Mutations in a minibinder designed against a HigA2-like protein

The target is a HigA2-like helix-turn-helix domain-containing protein from Pseudomonadaceae, and the sequence used may be one domain of it.

Target sequence: MGMIEASSGNLYADLGHTDADTMQAKAQTVVAIHQAIEDQQLSLDSAARLTGISRDELLAILSGQFRDHTLSALGRMQMEIHQCTKK

Starting minibinder, 79 residues: SEEEEKEKKKKIIRKIKHHFYYLLLNIPPGPDPKVKVAYESVEKMIDSPDVDLDALLFSLQRFKNMIKKVIEEAERKNQ

Modelled complex:
């Protein structure tokens, strides 16, 4: 499927969502959060603690349930995880 | 109405299934174990009657990006 990257690159837009650009930006931020957790080998509990939210809420966000979170809030979560030093 | 919202959800899930199957046709030979885990996750969500559409779309987008990355890495190795 080499042609699939040429369509829109935004599945929310492909399905006719009016908030597609915002949802795409949120999704990209959450992908970065996923990657940061993996890169630092953080447990889910540690990542939740670093971002100041419950484990259940973090799980929901990581699964794609981030519509009710602002892009700014998701960006802050990403920064908090990236600023994690080993001490 | 609830019937209209159910029908809209069914149409969206059908489009997502078609997109997912097109992605599966593009998996390179000798699939990476990470790719296997990813498509199993999307497959479980597609089969769930109470699936959250935002979660399904996010999972499909992650899977698409993973496949694209694997294809690019495979092409680089063949040079």
């Amino acid at each position: 499927m080499g042609m699939i990257e040429a369509s829109s690159g935004n599945l929310y837009a492909d399905l006719g969502h009016t908030d597609a650009d915002t949802m795409q930006a949120k999704a990209q931020t959450v992908v970065a959060i996923h990657q940061a957790i993996e890169d630092q080998q953080l447990s889910l509990d540690s990542a939740a603690r670093l971002t100041g939210i419950s484990r259940d809420e973090l799980l929901a966000i990581l699964s794609g349930q981030f519509r009710d979170h602002t892009l700014s809030a998701l960006g802050r979560m990403q920064m908090e995880i990236h600023q994690c030093t080993k001490k | 109405s609830e019937e209209e919202e159910k029908e809209k959800k069914k149409k969206i899930i059908r489009k997502i299934k078609h997109h997912f199957y097109y992605l599966l046709l593009n998996i390179p030979p000798g699939p990476d174990p990470k790719v296997k885990v990813a498509y199993e996750s999307v497959e479980k969500m597609i089969d769930s009657p109470d699936v959250d559409l935002d979660a399904l779309l996010f999972s499909l987008q992650r899977f698409k990006n993973m496949i694209k990355k694997v294809i690019e890495e495979a092409e680089r190795k063949n040079q």

The site on the target includes the helical residues Leu11, Tyr12, Leu15, Ala27, Val30, Val31 and His34, along with loops near the N-terminus and at Gly64 to Arg67. The binder faces it mainly with its first and third helices. All structures and outcomes described here are computed from models of the interface, and none is measured.

In trial 1, p.Leu23Arg/p.Asp54Thr/p.Phe58Met, predicted affinity falls relative to the starting design. Originally, binder Leu23 rests against target Ile4, Asp54 forms a salt bridge with target Arg67, and Phe58 lies among target Ala27, Val30, Val31, Ser63, Gly64 and Phe66. The variant cannot be placed reliably, so its contacts are unknown. Adding charge at a nonpolar contact, removing an ion pair and losing an aromatic ring could each contribute.

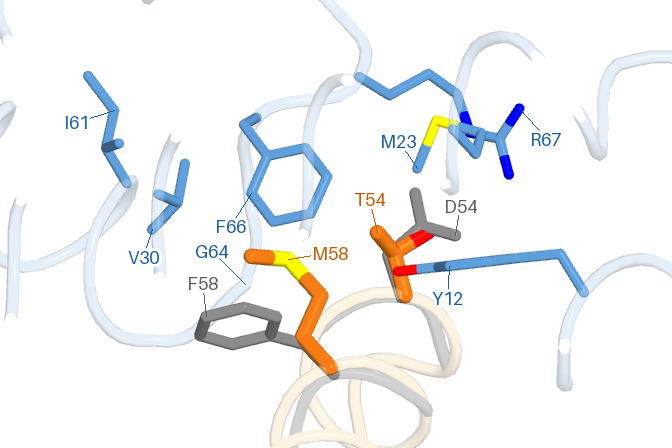
Binder p.Phe58Met/p.Asp54Thr overlaid on the earlier pose near target Val30, Phe66 and Arg67, with old side chains gray, new ones orange and target residues blue. Here and below, any dashes link polar atoms that lie close in one sampled model; a bond that most other predictions lack is treated as absent in the text.

Trial 2 introduces p.Lys11Gln/p.Lys64Glu, and predicted affinity increases. On the third helix, Lys64 only grazes target Ile4, Ser7 and Gly9, whereas Glu64 hydrogen bonds to Ser7. That bond is the likelier source of the gain, since binder position 11 has no lasting contact in either form. Binder Lys15 and Ile16 lose their hold on target Leu15, but this becomes the best design so far.

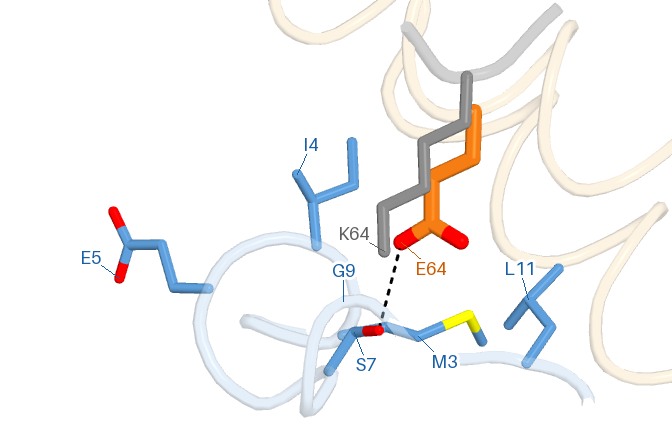
Binder p.Lys64Glu near target Ile4, Ser7 and Gly9.

With p.Asp52Asn/p.Lys77Arg in trial 3, predicted affinity is essentially unchanged. Binder loop residue 52 lies against target Gln65 as either Asp or Asn, suggesting that this contact needs no charge. Position 77 stays clear of the target, and binder Ile16 regains target Leu15. Neither mutation is kept.

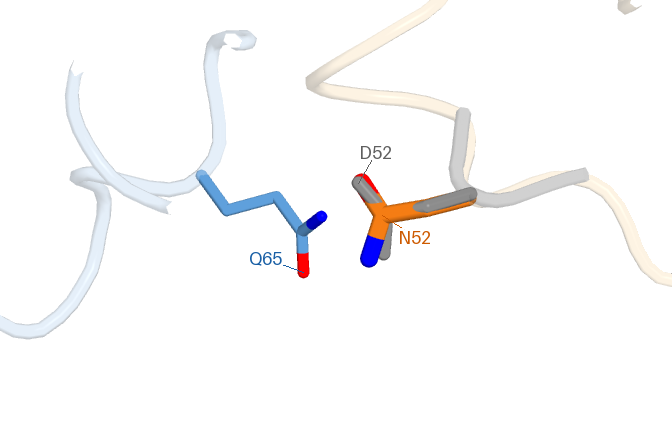
Binder p.Asp52Asn beside target Gln65.

The trial 4 variant, p.Phe58Tyr/p.Lys68Met, is expected to be a weaker binder and is set aside. Beforehand, binder Phe58 occupies its largely nonpolar pocket, now also touching target His34, and Lys68 leans on target Ile4. The model gives no dependable placement afterward. A tyrosine hydroxyl may be awkward in that pocket, but its effect cannot be separated from that of Met68.

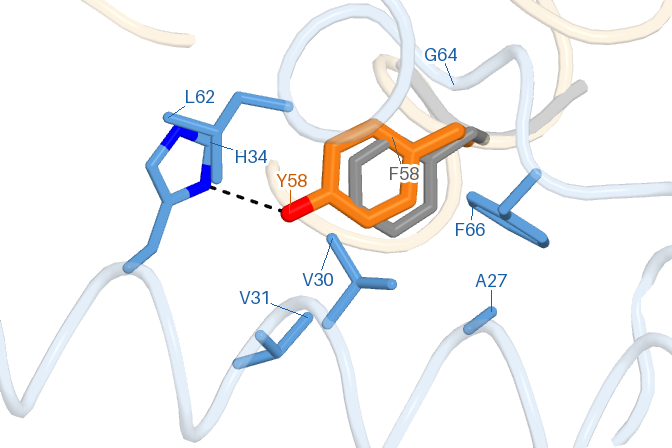
Binder p.Phe58Tyr among target Ala27, Val30, Val31, His34 and Phe66.

Trial 5 combines p.Tyr22Phe/p.Ala55Gly/p.Leu60Trp/p.Glu64Lys, and predicted affinity decreases. Binder Tyr22 and Ala55 have only marginal contacts to lose, but Leu60 sits against target Leu11 and Glu64 bonds to target Ser7. The new binding mode is uncertain. Tryptophan may crowd Leu11, glycine may loosen the third helix, and Lys64 reverses a mutation from trial 2. All are discarded.

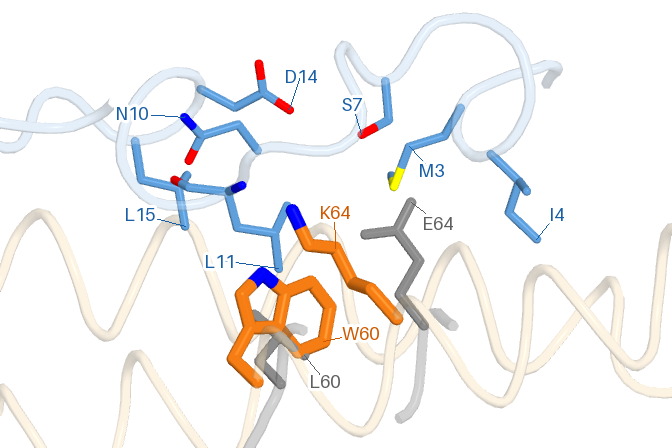
Binder p.Glu64Lys/p.Leu60Trp overlaid on the earlier pose near target Ser7 and Leu11.

In trial 6, p.Lys8Glu/p.Tyr22Glu/p.Asp52Asn/p.Gln61Phe is predicted to bind better and is carried forward. Binder Gln61 had touched target Leu11 and hydrogen bonded to its backbone and to target Gln24. Phe61 instead lies across target Ala27, Gln28 and Val31, extending the nonpolar contact beside Phe58. The binder shifts, with Ile16 regaining target Leu15 and Arg62 losing a hydrogen bond to target His34. Glu8 and Glu22 make no stable contact and Asn52 keeps target Gln65, so the new ring is the most plausible cause.

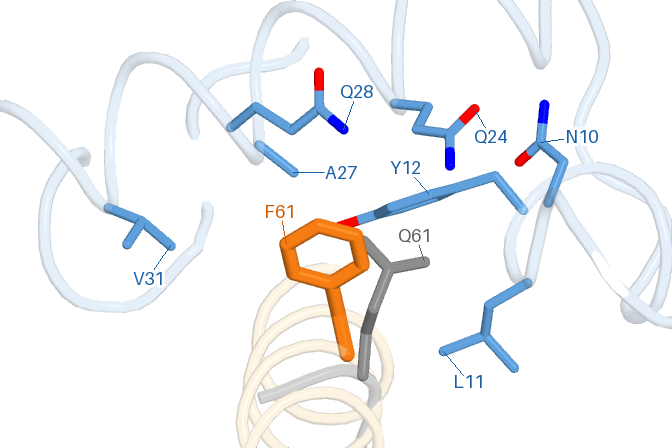
Binder p.Gln61Phe near target Leu11, Gln24, Ala27, Gln28 and Val31.

Predicted affinity falls sharply with p.Ala55Lys/p.Leu57Asp/p.Phe58Met in trial 7. In the best design so far, Ala55 skims target Ser63 and Gly64, Leu57 nestles against target Tyr12, Leu15 and His17, and Phe58 fills its pocket. No trustworthy arrangement emerges for the variant, which is dropped. Burying a carboxylate in place of Leu57 would be costly, and losing the neighboring ring may compound this.

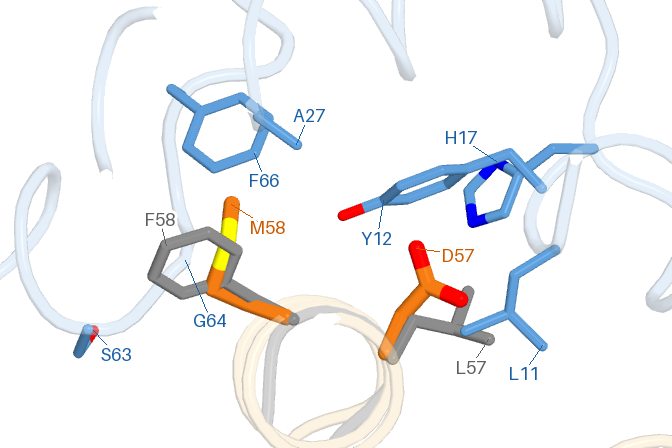
Binder p.Phe58Met/p.Leu57Asp overlaid on the earlier pose near target Tyr12, His17, Ala27 and Phe66.

Trial 8 tests p.His19Tyr/p.Glu64Arg/p.Lys68Leu, and predicted affinity rises. On the first helix, His19 contacts target Leu11, while the larger Tyr19 covers both Leu11 and Leu15. Glu64, by now only brushing Leu11, gives way to an arginine that hydrogen bonds to the backbone of target Ser8. Leu68 meets target Ile4 where Lys68 had no persistent contact. Binder Glu22 and Leu23 also settle against target Met3 and Ile4, respectively. Broader coverage of the target's N-terminal region probably explains the gain, and all three mutations are retained.

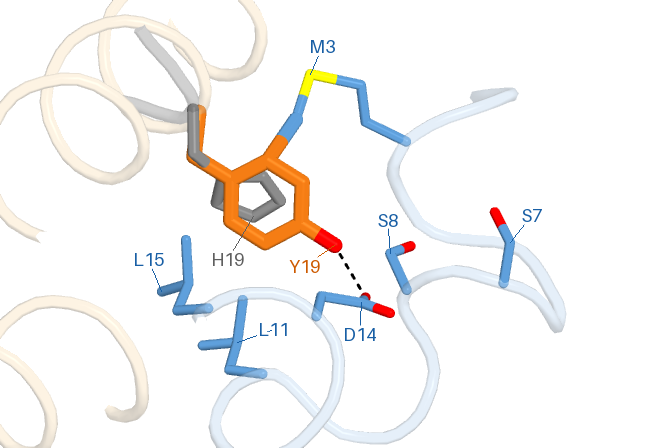
Binder p.His19Tyr near target Leu11, Asp14 and Leu15.

For p.Tyr39Lys/p.Ile67Val in trial 9, predicted affinity holds about level. Neither position, on the binder's second and third helices respectively, engages the target consistently before or after mutation. The best design so far is unchanged.

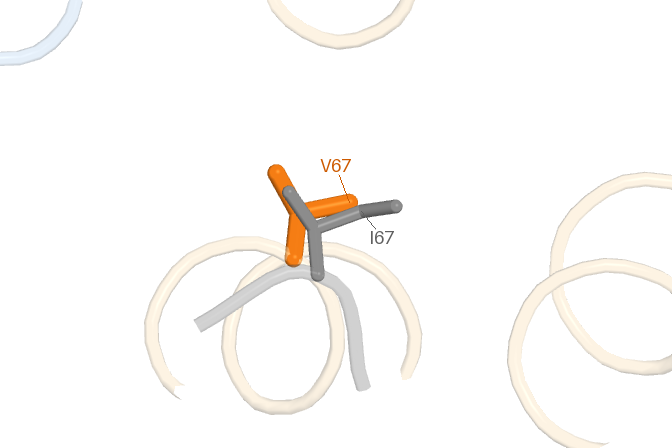
Binder p.Ile67Val, with no target residue close enough to be drawn.

In trial 10, p.Tyr19Glu/p.Glu22Trp/p.Phe58Tyr/p.Phe61Tyr is predicted to bind worse. Glu19 keeps target Leu11 but loses Leu15, and Tyr61 keeps target Tyr12, Ala27 and Val31 but loses Leu11 and Gln28. Trp22 touches target Met3, as Glu22 did. Tyr58 preserves the pocket contacts and adds a hydrogen bond to target His34, while binder Lys15 regains target Leu15. These additions apparently fail to offset the reduced packing, and the variant is dropped.

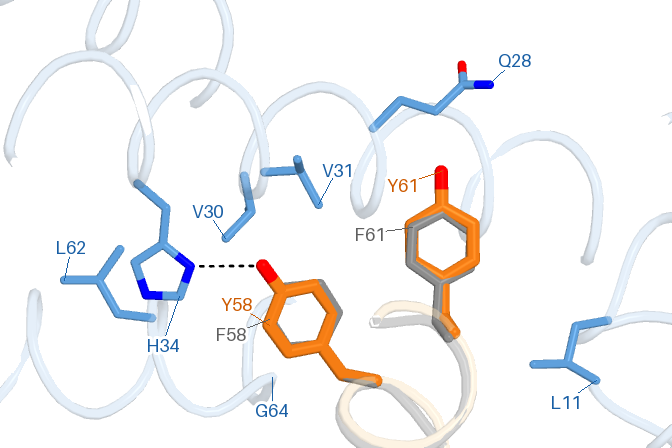
Binder p.Phe58Tyr/p.Phe61Tyr near target Leu11, Gln28, Val31 and His34.

Trial 11, p.Leu23Lys/p.Ala55Glu/p.Leu57Val/p.Phe61Thr, lowers predicted affinity and is not kept. Thr61 only skims target Leu11 and Tyr12, vacating the surface that Phe61 covered, and Lys23 largely lets go of target Ile4. Val57 retains target Tyr12 and Leu15 while exchanging His17 for Leu11. Glu55 gains hydrogen bonds to target Ser63 and Gln65, but binder Tyr19, Glu22 and Asn52 lose target Leu15, Met3 and Gln65, respectively. Again, new polar bonds seem a poor substitute for lost nonpolar contact.

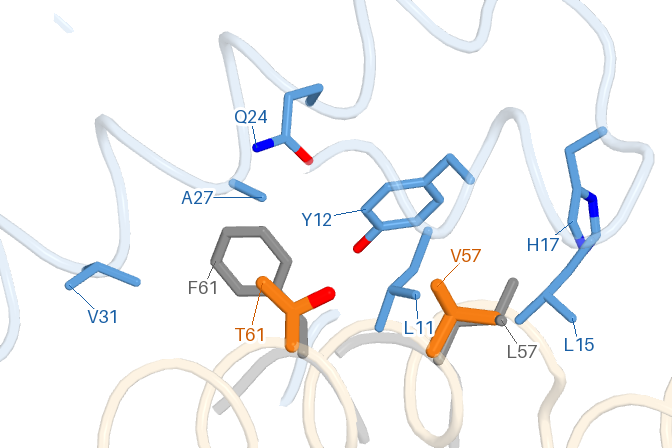
Binder p.Leu57Val/p.Phe61Thr near target Leu11, Tyr12, Leu15, Ala27 and Val31.

With p.Tyr19Gln/p.Glu22Ala/p.Leu23Phe/p.Asp54Asn, trial 12 gives a large decrease in predicted affinity. Gln19 hydrogen bonds to target Asp14 but no longer covers Leu11 and Leu15. Ala22 loses target Met3, and neutral Asn54 cannot form the salt bridge to target Arg67. Binder Asn52 and Phe58 also slip from target Gln65 and Ser63, while Phe23 maintains the contact with target Ile4. Losses at both ends of the site probably add up, and the variant is discarded.

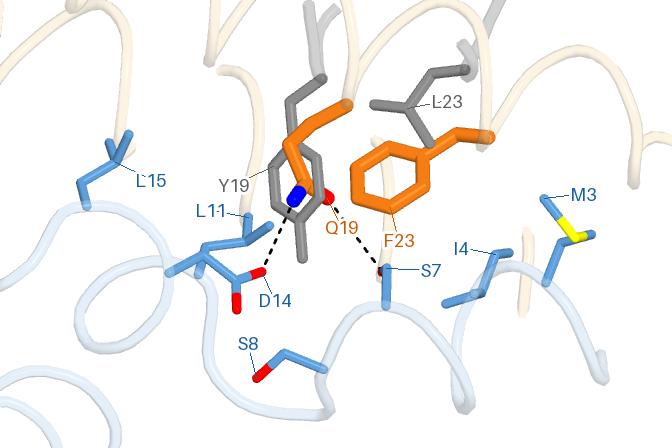
Binder p.Tyr19Gln/p.Leu23Phe near target Ile4, Leu11, Asp14 and Leu15.

Trial 13 applies p.Leu23Phe/p.Asn65Leu, and the result is expected to be a stronger binder. Leu65 reaches target Val31, which Asn65 did not, adding a nonpolar side chain beside the aromatic pair. Binder Lys15 also regains target Leu15. Phe23 gives up the Ile4 contact of Leu23 and only grazes target Leu11, so the contacts point more toward Leu65. Both mutations are kept, which suggests that Phe23 was not the main problem in trial 12.

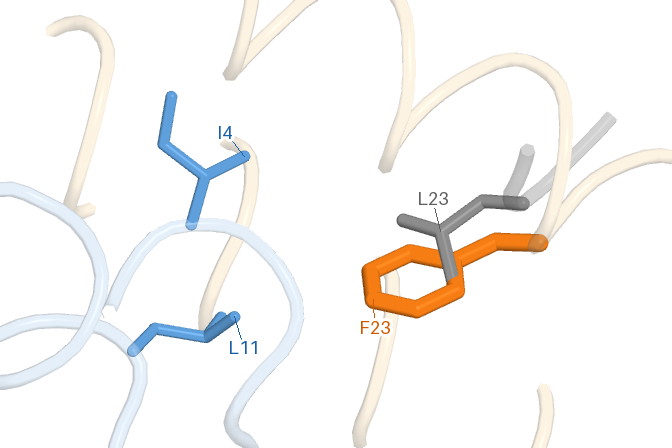
Binder p.Leu23Phe near target Ile4 and Leu11.

In trial 14, p.Asp54Glu/p.Phe58Ile, predicted affinity drops steeply. The mutations alter the binder's salt bridge partner for target Arg67 and its pocket residue, and the resulting complex cannot be modelled with confidence. Glutamate keeps the charge but has a longer reach, and branched isoleucine is unlikely to fill the space of a flat ring. Either could be responsible, and neither is retained.

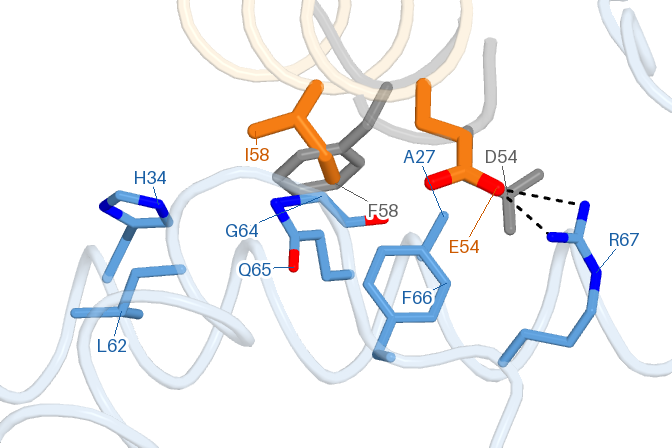
Binder p.Phe58Ile/p.Asp54Glu near target Ala27, His34, Phe66 and Arg67.

The trial 15 variant, p.Tyr19Gly/p.Gly30Lys, is predicted to bind much worse and is set aside. In the best design so far, Tyr19 lies against target Leu11, Asp14 and Leu15 and hydrogen bonds to Asp14. Gly19 does none of this and may also destabilize the first helix. Binder loop position 30 is clear of the target in both forms, so losing tyrosine is the likely cause, although an effect on the loop is possible.

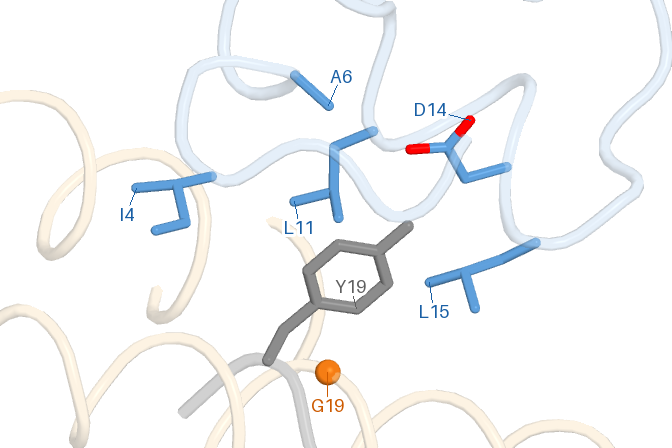
Binder p.Tyr19Gly near target Leu11, Asp14 and Leu15.

Predicted affinity increases in trial 16 with p.Lys36Ile/p.Glu75Arg, and both mutations are carried forward. Near the end of the third helix, Glu75 has no stable partner, whereas Arg75 forms a salt bridge with target Glu5. Binder Arg64 now rests on target Ile4 and hydrogen bonds to its backbone, and Tyr19 adds target Met3, although Phe58 loses target His34. Position 36 stays off the interface, so the charge reversal probably helps secure the target's N-terminal loop.

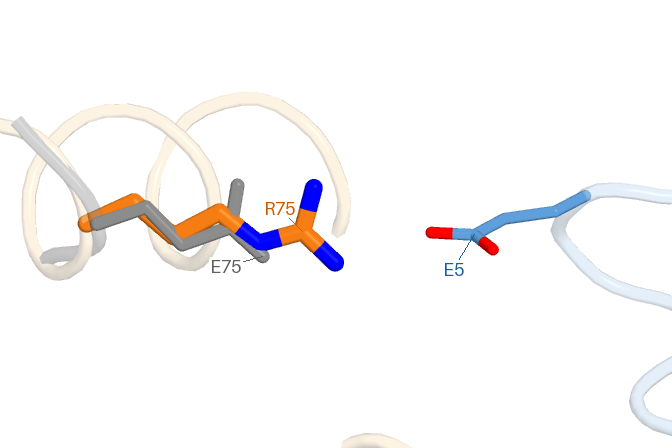
Binder p.Glu75Arg beside target Glu5.

Trial 17 introduces p.Ile16Val/p.Tyr19Trp/p.Asn52Ser/p.Leu57Met, and predicted affinity falls substantially. Trp19 keeps target Met3, Leu11 and Asp14 but loses Leu15 and the hydrogen bond to Asp14. The shorter Ser52 scarcely reaches target Gln65. Val16 still contacts target Leu15, Met57 adds target His17 to Tyr12 and Leu15, and Phe58 regains target His34. The losses at binder positions 19 and 52 may contribute, but the contacts do not fully explain so large a decrease. The variant is not kept.

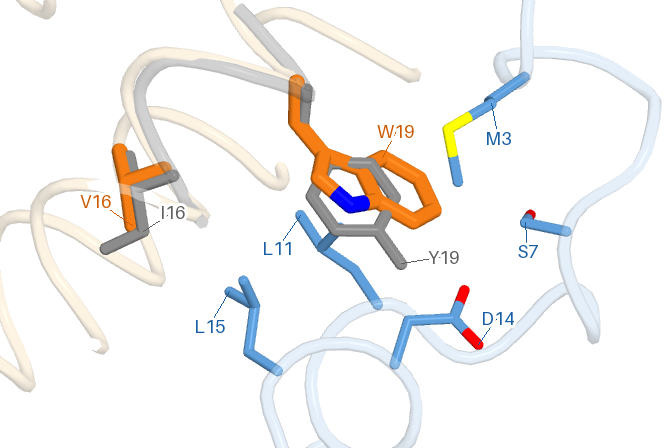
Binder p.Tyr19Trp/p.Ile16Val near target Met3, Leu11, Asp14 and Leu15.

The best design overall is that of trial 16, which accumulates the mutations of trials 2, 6, 8, 13 and 16, with Arg64 superseding Glu64. It is predicted to bind far better than the starting design, and its interface is modelled with confidence.

Final sequence: SEEEEKEEKKQIIRKIKHYFYEFLLNIPPGPDPKVIVAYESVEKMIDSPDVNLDALLFSLFRFRLMILKVIEEARRKNQ

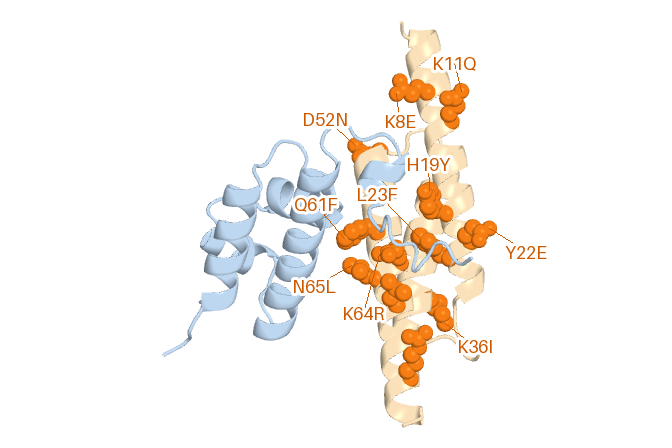
The final complex, with the target pale blue, the binder pale orange and side chains that differ from the start as orange spheres.

The predictions favor a binder with a broad nonpolar face on its third helix. Phe58 fills the pocket around target Val30 and Phe66, Phe61 covers target Ala27 and Val31, Leu57 meets target Tyr12 and Leu15, and Leu60 meets target Leu11. On the first helix, tyrosine suits position 19, where it combines packing on target Leu11 and Leu15 with a hydrogen bond to Asp14. Binder Phe23 and Leu68 cover target Ile4 in the final model. Leu65 is also part of a favored variant, though its contact with target Val31 does not persist.

Around this core, the predictions favor matched polar partners: binder Asp54 for target Arg67, Arg75 for Glu5, Arg62 for His34 and Arg64 for the Ile4 backbone, with Asn or Asp at position 52 against Gln65. They disfavor replacing Asp54, Leu57, Phe58, Phe61 or Tyr19, even with similar residues, although each such replacement is tested only alongside other mutations. Above all, they argue against putting small or charged side chains into the nonpolar core, or giving up established packing for an extra hydrogen bond.